Substitutions in a minibinder against a peptidase C39-like protein

The starting design is a 78-residue minibinder that lays its third strand alongside a strand of its target, a peptidase C39-like domain-containing protein from Enterobacterales. All structures and binding effects described here are computed, not measured.

Target sequence: MLIPSKQGDLDCLCGIYSLVNMSTWFYGDRIKPRPLFNYLLREYSEYWSLYKCLTQGIDIPEMDYLIKRLASKYPSQAPLRVTTPFRYKDGLTTQKILSACQVFLDTHTTSRRLILLGDQWHWSLVEHMDSEYLYFFDSHQQEKVSRTSYGLRGNKVRRLYSESVYFVEISPL

Starting binder sequence: GFELEAEIEESEEDVNVIVWVFDKETGDGYILVVKKDLEEAKEKIEKVKELVEKYKKGEFTEEDYKELVKTLDELFDL

Predicted structure:
Amino acid sequence: MLIPSKQGDLDCLCGIYSLVNMSTWFYGDRIKPRPLFNYLLREYSEYWSLYKCLTQGIDIPEMDYLIKRLASKYPSQAPLRVTTPFRYKDGLTTQKILSACQVFLDTHTTSRRLILLGDQWHWSLVEHMDSEYLYFFDSHQQEKVSRTSYGLRGNKVRRLYSESVYFVEISPL
Amino acid sequence: GFELEAEIEESEEDVNVIVWVFDKETGDGYILVVKKDLEEAKEKIEKVKELVEKYKKGEFTEEDYKELVKTLDELFDL
Repeated sequence: MLIPSKQGDLDCLCGIYSLVNMSTWFYGDRIKPRPLFNYLLREYSEYWSLYKCLTQGIDIPEMDYLIKRLASKYPSQAPLRVTTPFRYKDGLTTQKILSACQVFLDTHTTSRRLILLGDQWHWSLVEHMDSEYLYFFDSHQQEKVSRTSYGLRGNKVRRLYSESVYFVEISPL
Repeated sequence: GFELEAEIEESEEDVNVIVWVFDKETGDGYILVVKKDLEEAKEKIEKVKELVEKYKKGEFTEEDYKELVKTLDELFDL
């Protein structure tokens, strides 16, 4: 059983941990979490404040950059594909986004699939969904979240940012 | 417009490909990272190089983007 790497109670490192956890979810023990974590922080610090990262977390431009740097570490492992299917789209609803997420995760393919998802407070990885819940491979304690807790506007417990949804997949060798 | 970054490194037997492409108008983003057999991937790699050169010349269109994405999908599945 894979166990995600865990952040502390007081830091906002969930974005960095999500990228480490994504890598270990795909590659298992072939990826050492601590060197990768250190690498991502070093890459982040070239352009952004570590104080901001620790106390406020990371935003979409920072996540995009870190995904590019993470991708450059994998060329010899397995084919990786990352897309941003809902970014800057009009006419979206929460139901449309979550339905598309479930279809992505449920489609039978030879590839393995995860969704990297951010809300106003947290980044995490959706490893599967059912009709009621999202199930996370999470760096803290967010293991299961009701689909109905999400909204695109600020009128629900969790604000789903359409631009913060990444479809991630690895094809077998 | 578009943002496109590509790294293509060929050895005797293999090709390593990293492509990042982003459509600023639609928000579509695509990152591909693959290592493939050079002979098997040769035609697709030449297409990627062709499209990257069009981008560098400022000639990259929406049709070129669609062709790039199709080629990247084929490399992923190869």

Binder residues G29, I31 and V33 form backbone hydrogen bonds with target T84, V82 and L80, respectively. The binder's first and second strands present E5 and W20 to K68 on a target helix, while binder D28 pairs with K89 in a target loop. From the binder's second helix, D73 and F76 reach the surface around target R81. Each mutant is made from, and compared with, the best design so far, called the template.

1. Binder D28, on the third strand, forms a salt bridge with target K89. Is the interaction with the target likely to be reinforced by D28E? Prediction: No, it is likely left about as it is. Glutamate keeps the salt bridge and also rests against the lysine. Either acid appears able to reach this flexible partner, so the extra length adds little. The starting design remains the template.

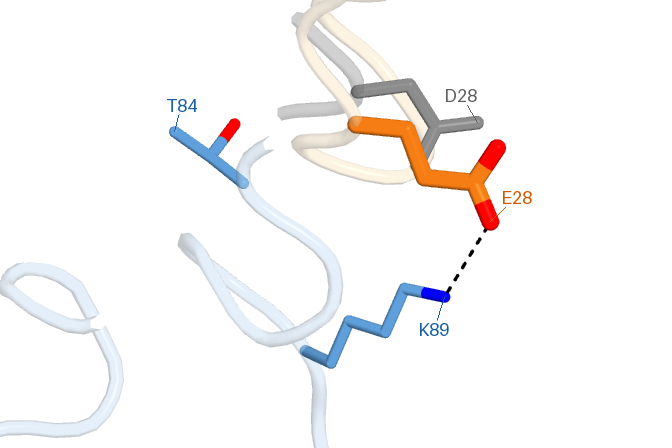
Binder D28E beside target T84 and K89, with the old side chain in gray, the new one in orange and target residues in blue. Here and below, any dashes link polar atoms that lie close in one sampled model; the description keeps to bonds found in a majority of the models.

2. Binder K36, on the third strand, only grazes P79 in a target loop. Is binding diminished in the K36Y mutant? Prediction: No, it is essentially unchanged. Tyrosine also makes only glancing contact with P79, while binder W20 gains a contact with target D64. An aromatic ring can stack against proline, but here it seems to cover too little to matter. The substitution is not kept.

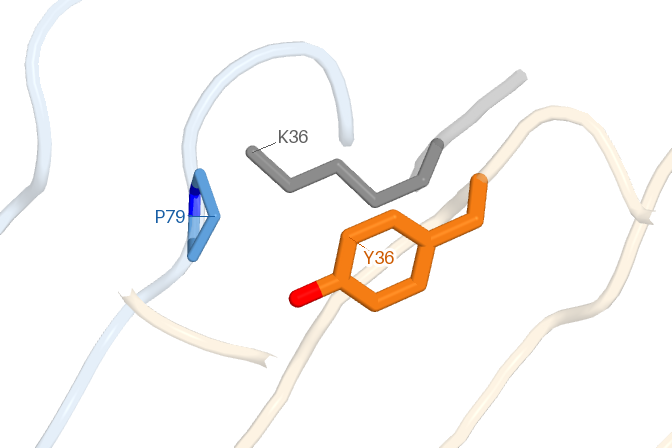
Binder K36Y beside target P79.

3. Binder D73, in the second helix, forms a salt bridge with target R81. Relative to the template, is the D73P mutant a tighter or a looser binder? Prediction: Looser. The mutant cannot be placed reliably on the target, so its contacts are unknown. Proline removes the charge that complements R81 and also tends to disrupt helices, and either effect could be responsible. D73 stays.

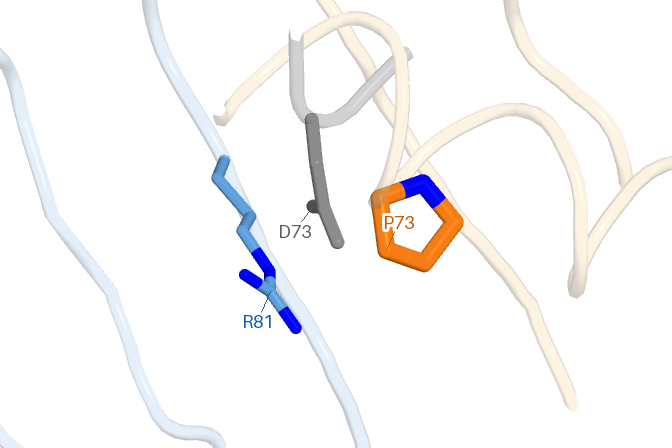
Binder D73P beside target R81.

4. Binder N16, on the second strand, has no consistent contact with the target. Does N16F render the binder less effective? Prediction: No, it is about equally effective. Phenylalanine settles against target P75, a reasonable nonpolar pairing, but an added contact at the margin of the site evidently need not improve a design. The template is unchanged.

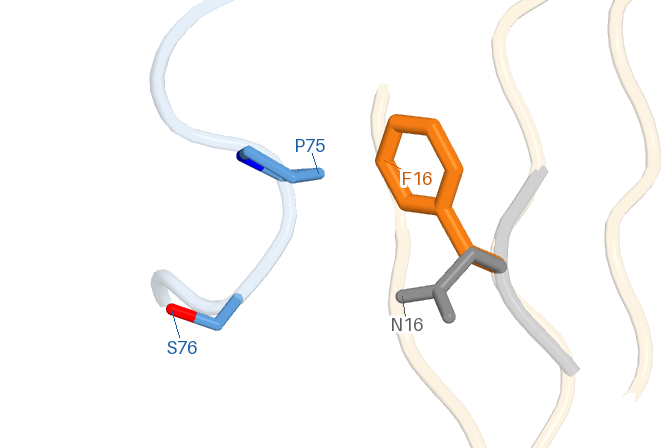
Binder N16F beside target P75 and S76.

5. Binder W20, on the second strand, lies against target K68, and binder D28 pairs with target K89. Do W20E and D28E together leave the target bound more firmly than the template does? Prediction: Yes, more firmly. E20 still lies against K68 and adds a salt bridge to it, despite the like charge of target D64 nearby. E28 touches K89 and keeps that salt bridge, and binder L32 gains contact with target R81. Since D28E alone made little difference, the gain probably comes from placing a polar partner beside K68, although W20E is not tested alone. The double mutant becomes the template.

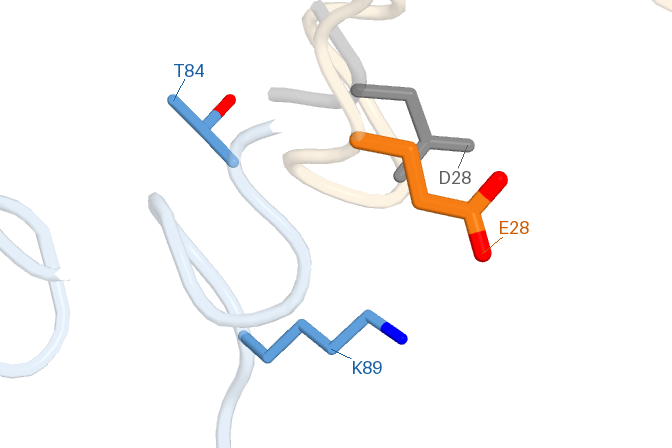
Binder D28E beside target T84 and K89.

6. Binder T26 sits in a loop and brushes the target loop residues R87, Y88 and K89. Does T26Y strengthen the binder's hold on the target? Prediction: No, binding gets weaker. Tyrosine finds no lasting partner. Elsewhere, binder E28 gains contact with target P85, and binder F76 loses contact with target S111. The large ring may fit poorly where these loops meet, shifting the binder a little. T26 stays.

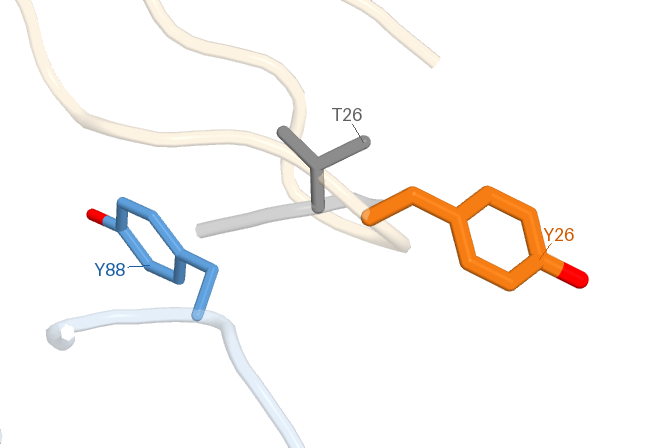
Binder T26Y beside target Y88.

7. Binder D23, on the second strand, makes no sustained contact with the target. Is the interaction likely to be reinforced by D23N? Prediction: Yes, likely reinforced. Asparagine does not engage the target either, but binder G27 gains a backbone hydrogen bond with the backbone of target R87. The effect seems indirect: removing the charge may help the neighboring turn settle against the target loop. D23N joins the template.

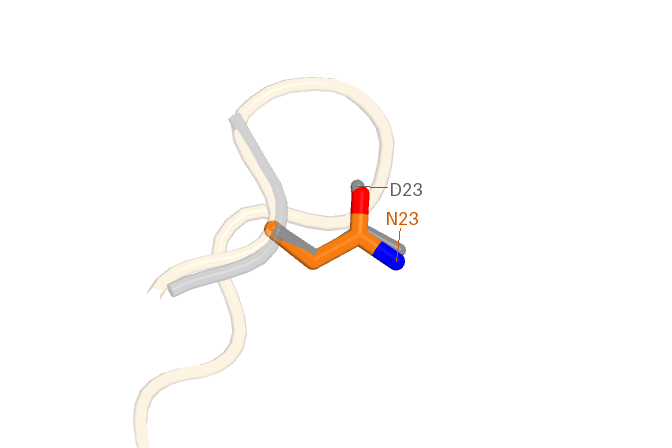
Binder D23N, with no target residue close enough to be drawn.

8. In this template, binder K36 still only skims target P79. Is binding diminished in the K36Y mutant? Prediction: Yes, diminished. Tyrosine now lies against P79, while binder F76 gains a hydrogen bond from its backbone to target S171 and loses contact with target L80. The ring may nudge the neighboring interface, but these mixed changes do not clearly explain the loss. The substitution is set aside.

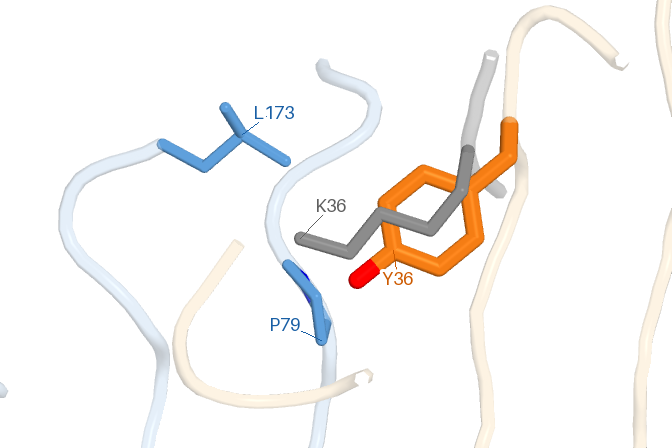
Binder K36Y beside target P79 and L173.

9. Binder F76, in the second helix, nestles among target P79, L80, R81, S111, E169 and S171. Relative to the template, is the F76E mutant tighter or looser? Prediction: Far looser. No dependable bound arrangement emerges. Glutamate gives up the ring's broad nonpolar surface and would bring a negative charge near target E169, costs that nearby R81 apparently cannot offset. F76 stays.

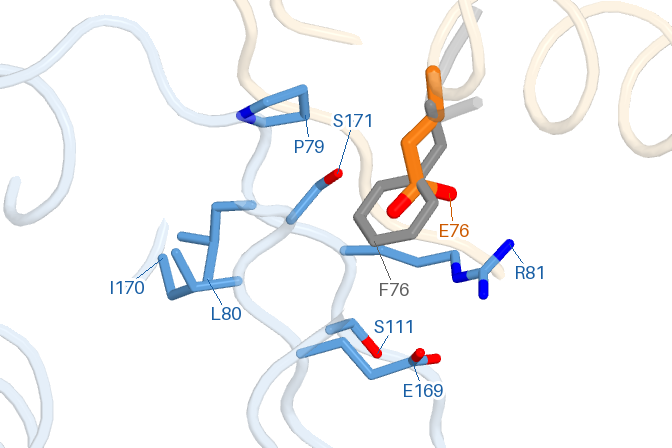
Binder F76E, laid onto the earlier design's pose, among target P79, L80, R81, S111, E169, I170 and S171.

10. Binder E20 touches target K68 and forms a salt bridge with it, while sitting close to the acidic target D64. Does E20Q render the binder less effective? Prediction: No, it is about equally effective. Glutamine stays against K68 and hydrogen bonds to both K68 and D64. Losing the salt bridge is plausibly balanced by these bonds and by relief of repulsion, which suggests that a polar side chain suffices here, charged or not. The template keeps E20.

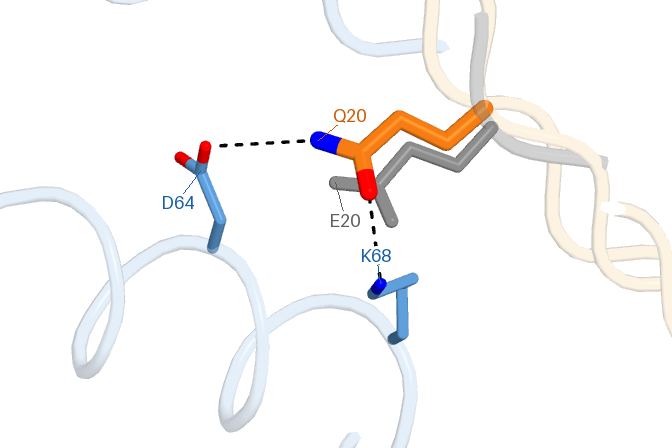
Binder E20Q beside target D64 and K68.

11. Binder V34, on the third strand, rests against target P79. Does V34A leave the target bound more firmly than the template does? Prediction: Yes, more firmly. Alanine preserves the P79 contact, while binder L32 loses its contact with target R81. A smaller side chain may let the strand sit more comfortably against the target loop, though the contacts alone do not account for the gain. V34A is carried forward.

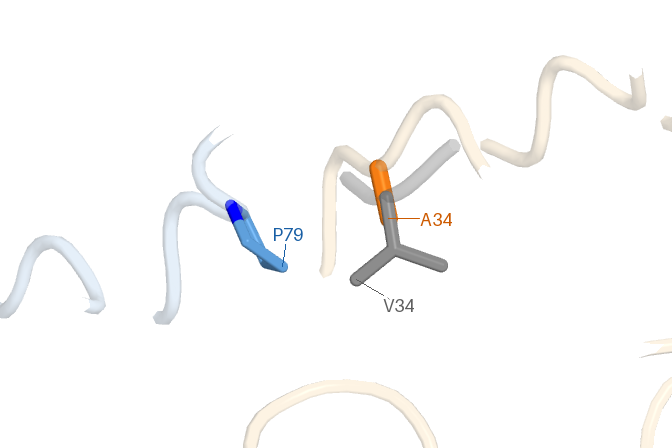
Binder V34A beside target P79.

12. Binder F76 now touches target I170 as well as P79, L80, R81, S111, E169 and S171, and its backbone hydrogen bonds to S171. Does F76S strengthen the binder's hold? Prediction: No, binding gets much weaker. The mutant's position on the target is uncertain. Serine is uncharged yet fares badly, as glutamate does, so the shared problem is probably loss of the large ring that fills this site. The template is unchanged.

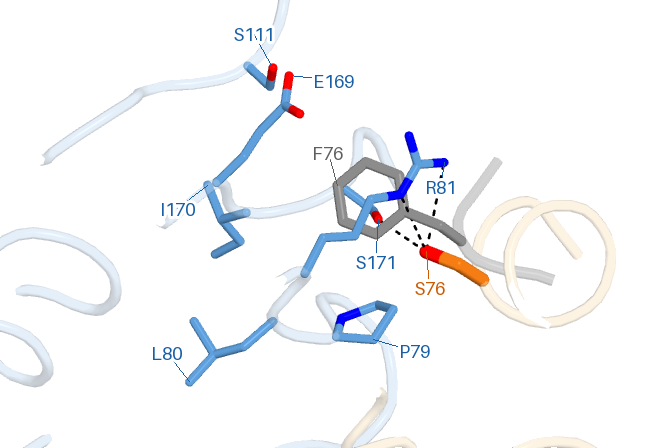
Binder F76S among target P79, L80, R81, S111, E169, I170 and S171.

13. Binder K36 now lies against target P79, and binder F76 occupies the adjoining site, which includes target R81 and E169. Is the interaction likely to be reinforced by K36F together with F76L? Prediction: No, likely severely undermined. There is no trustworthy complex from which to read contacts. Leucine may be too small or poorly shaped to replace the ring, in keeping with the other losses at position 76, but the two substitutions cannot be separated here. Neither is kept.

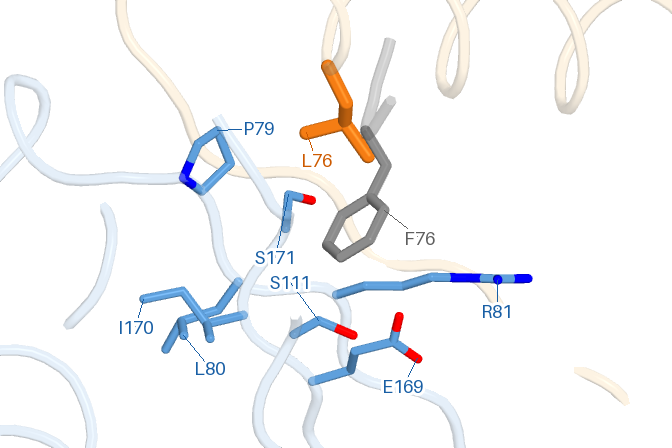
Binder F76L among target P79, L80, R81, S111, E169, I170 and S171.

14. Binder V33, on the third strand, touches K68 and A71 of the target helix and pairs its backbone with target L80. Is binding diminished in the V33L mutant? Prediction: No, it stays about the same. Leucine keeps these interactions and extends its side-chain contacts to target L70 and L80. Binder D14 also gains a hydrogen bond to target Q77, and binder I18 meets target A71. This largely nonpolar site seems to accept a bigger aliphatic group without rewarding it. V33 stays.

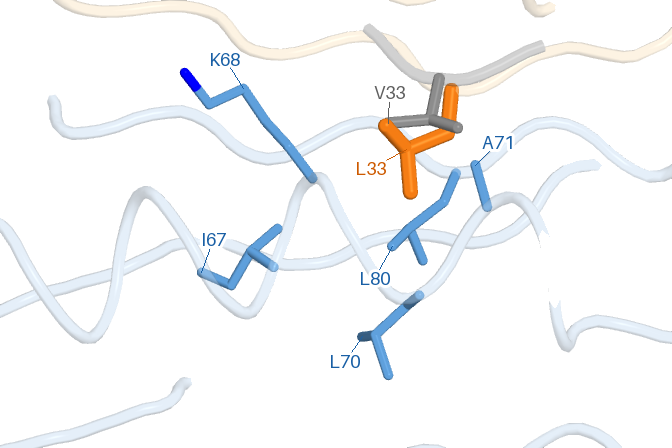
Binder V33L among target I67, K68, L70, A71 and L80.

15. Binder F76 lies between the target's P79 to R81 and E169 to S171 segments, and also touches target S111. Relative to the template, is the F76Y mutant tighter or looser? Prediction: Neither; the expected affinity roughly matches the template's. Tyrosine keeps contact with both segments and hydrogen bonds to S111 and to the backbone of target I170 and S171. The retained ring probably does most of the work, with the hydroxyl's bonds perhaps only repaying its removal from water. The template keeps F76.

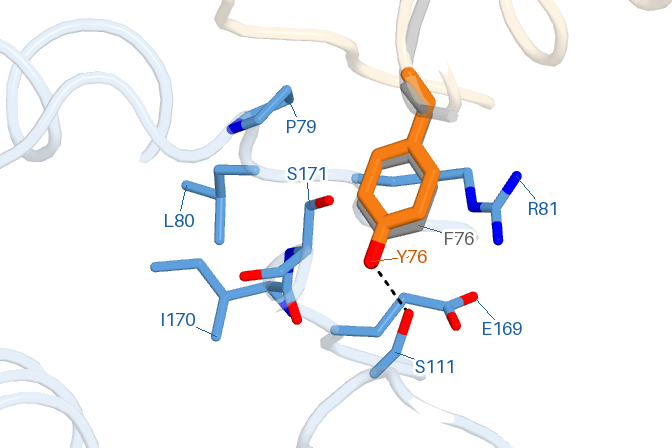
Binder F76Y among target P79, L80, R81, S111, E169, I170 and S171.

16. Binder K36 rests against target P79 in the present template, which carries A34. Does K36Y render this binder less effective? Prediction: No, more effective. Tyrosine also rests against P79, and no other contact changes. The same substitution was neutral in mutant 2 and harmful in mutant 8, which differs from this one only in having V34. The smaller alanine may therefore give the ring room to lie favorably on the proline, although the contacts do not show this directly. K36Y enters the template.

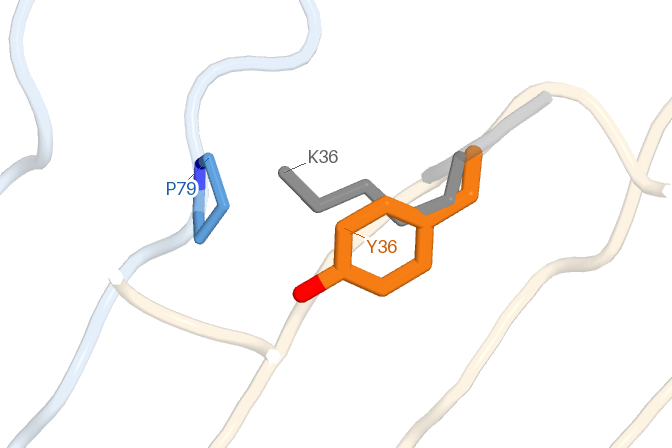
Binder K36Y beside target P79.

17. Binder V33 contacts target K68 and A71, with its backbone bonded to target L80. Does V33N leave the target bound more firmly than the template does? Prediction: No, far less firmly. Asparagine keeps the backbone pairing, touches L80 and hydrogen bonds to the backbone of target A71 and Y74, while binder N16 and K35 gain hydrogen bonds with target S76. However, binder I18 leaves target K68, binder E20 moves away from target D64, and binder G27 loses its bond to target R87. A polar amide in a site that suits valine or leucine appears to shift the binder, and the new hydrogen bonds do not compensate. V33 stays.

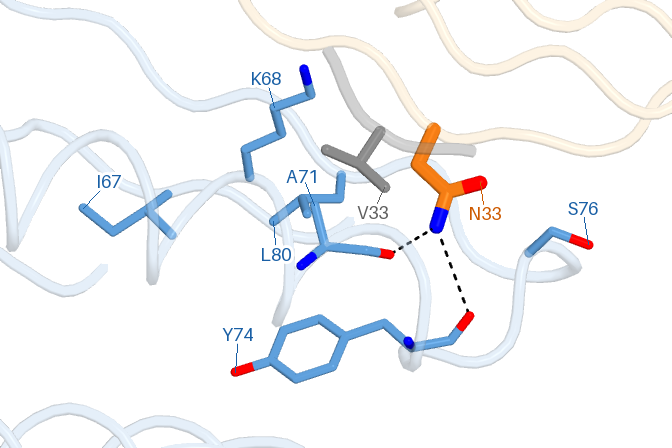
Binder V33N among target I67, K68, A71, Y74, S76 and L80.

The best design overall is mutant 16, which carries W20E, D23N, D28E, V34A and K36Y. It is predicted to bind far better than the starting design, and its interface is modelled with confidence.

Final binder sequence: GFELEAEIEESEEDVNVIVEVFNKETGEGYILVAKYDLEEAKEKIEKVKELVEKYKKGEFTEEDYKELVKTLDELFDL

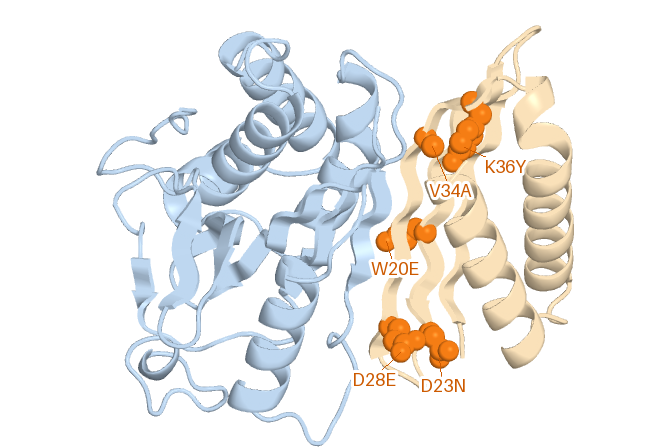
The whole final complex, with the target in pale blue, the binder in pale orange and the side chains that differ from the start as orange spheres.

Against this target, the predictions favor a binder that pairs its backbone with the L80 to T84 strand through binder positions 29, 31 and 33, and extends that pairing from binder G27 to target R87. They favor an aromatic ring, phenylalanine or tyrosine, at binder position 76, and an aliphatic side chain, valine or leucine, at position 33. Around these, they favor polar partners for the target's basic residues: glutamate or glutamine at binder position 20 for K68, either acid at 28 for K89, and the original aspartate at 73 for R81, though only proline is compared there. Asparagine is preferred to aspartate at binder position 23. Beside target P79, alanine is favored at binder position 34, and tyrosine at 36 helps only once that alanine is present.

The changes the predictions disfavor in the binder are a small or acidic residue at 76, asparagine at 33, proline in the helix at 73 and a bulky tyrosine in the loop at 26.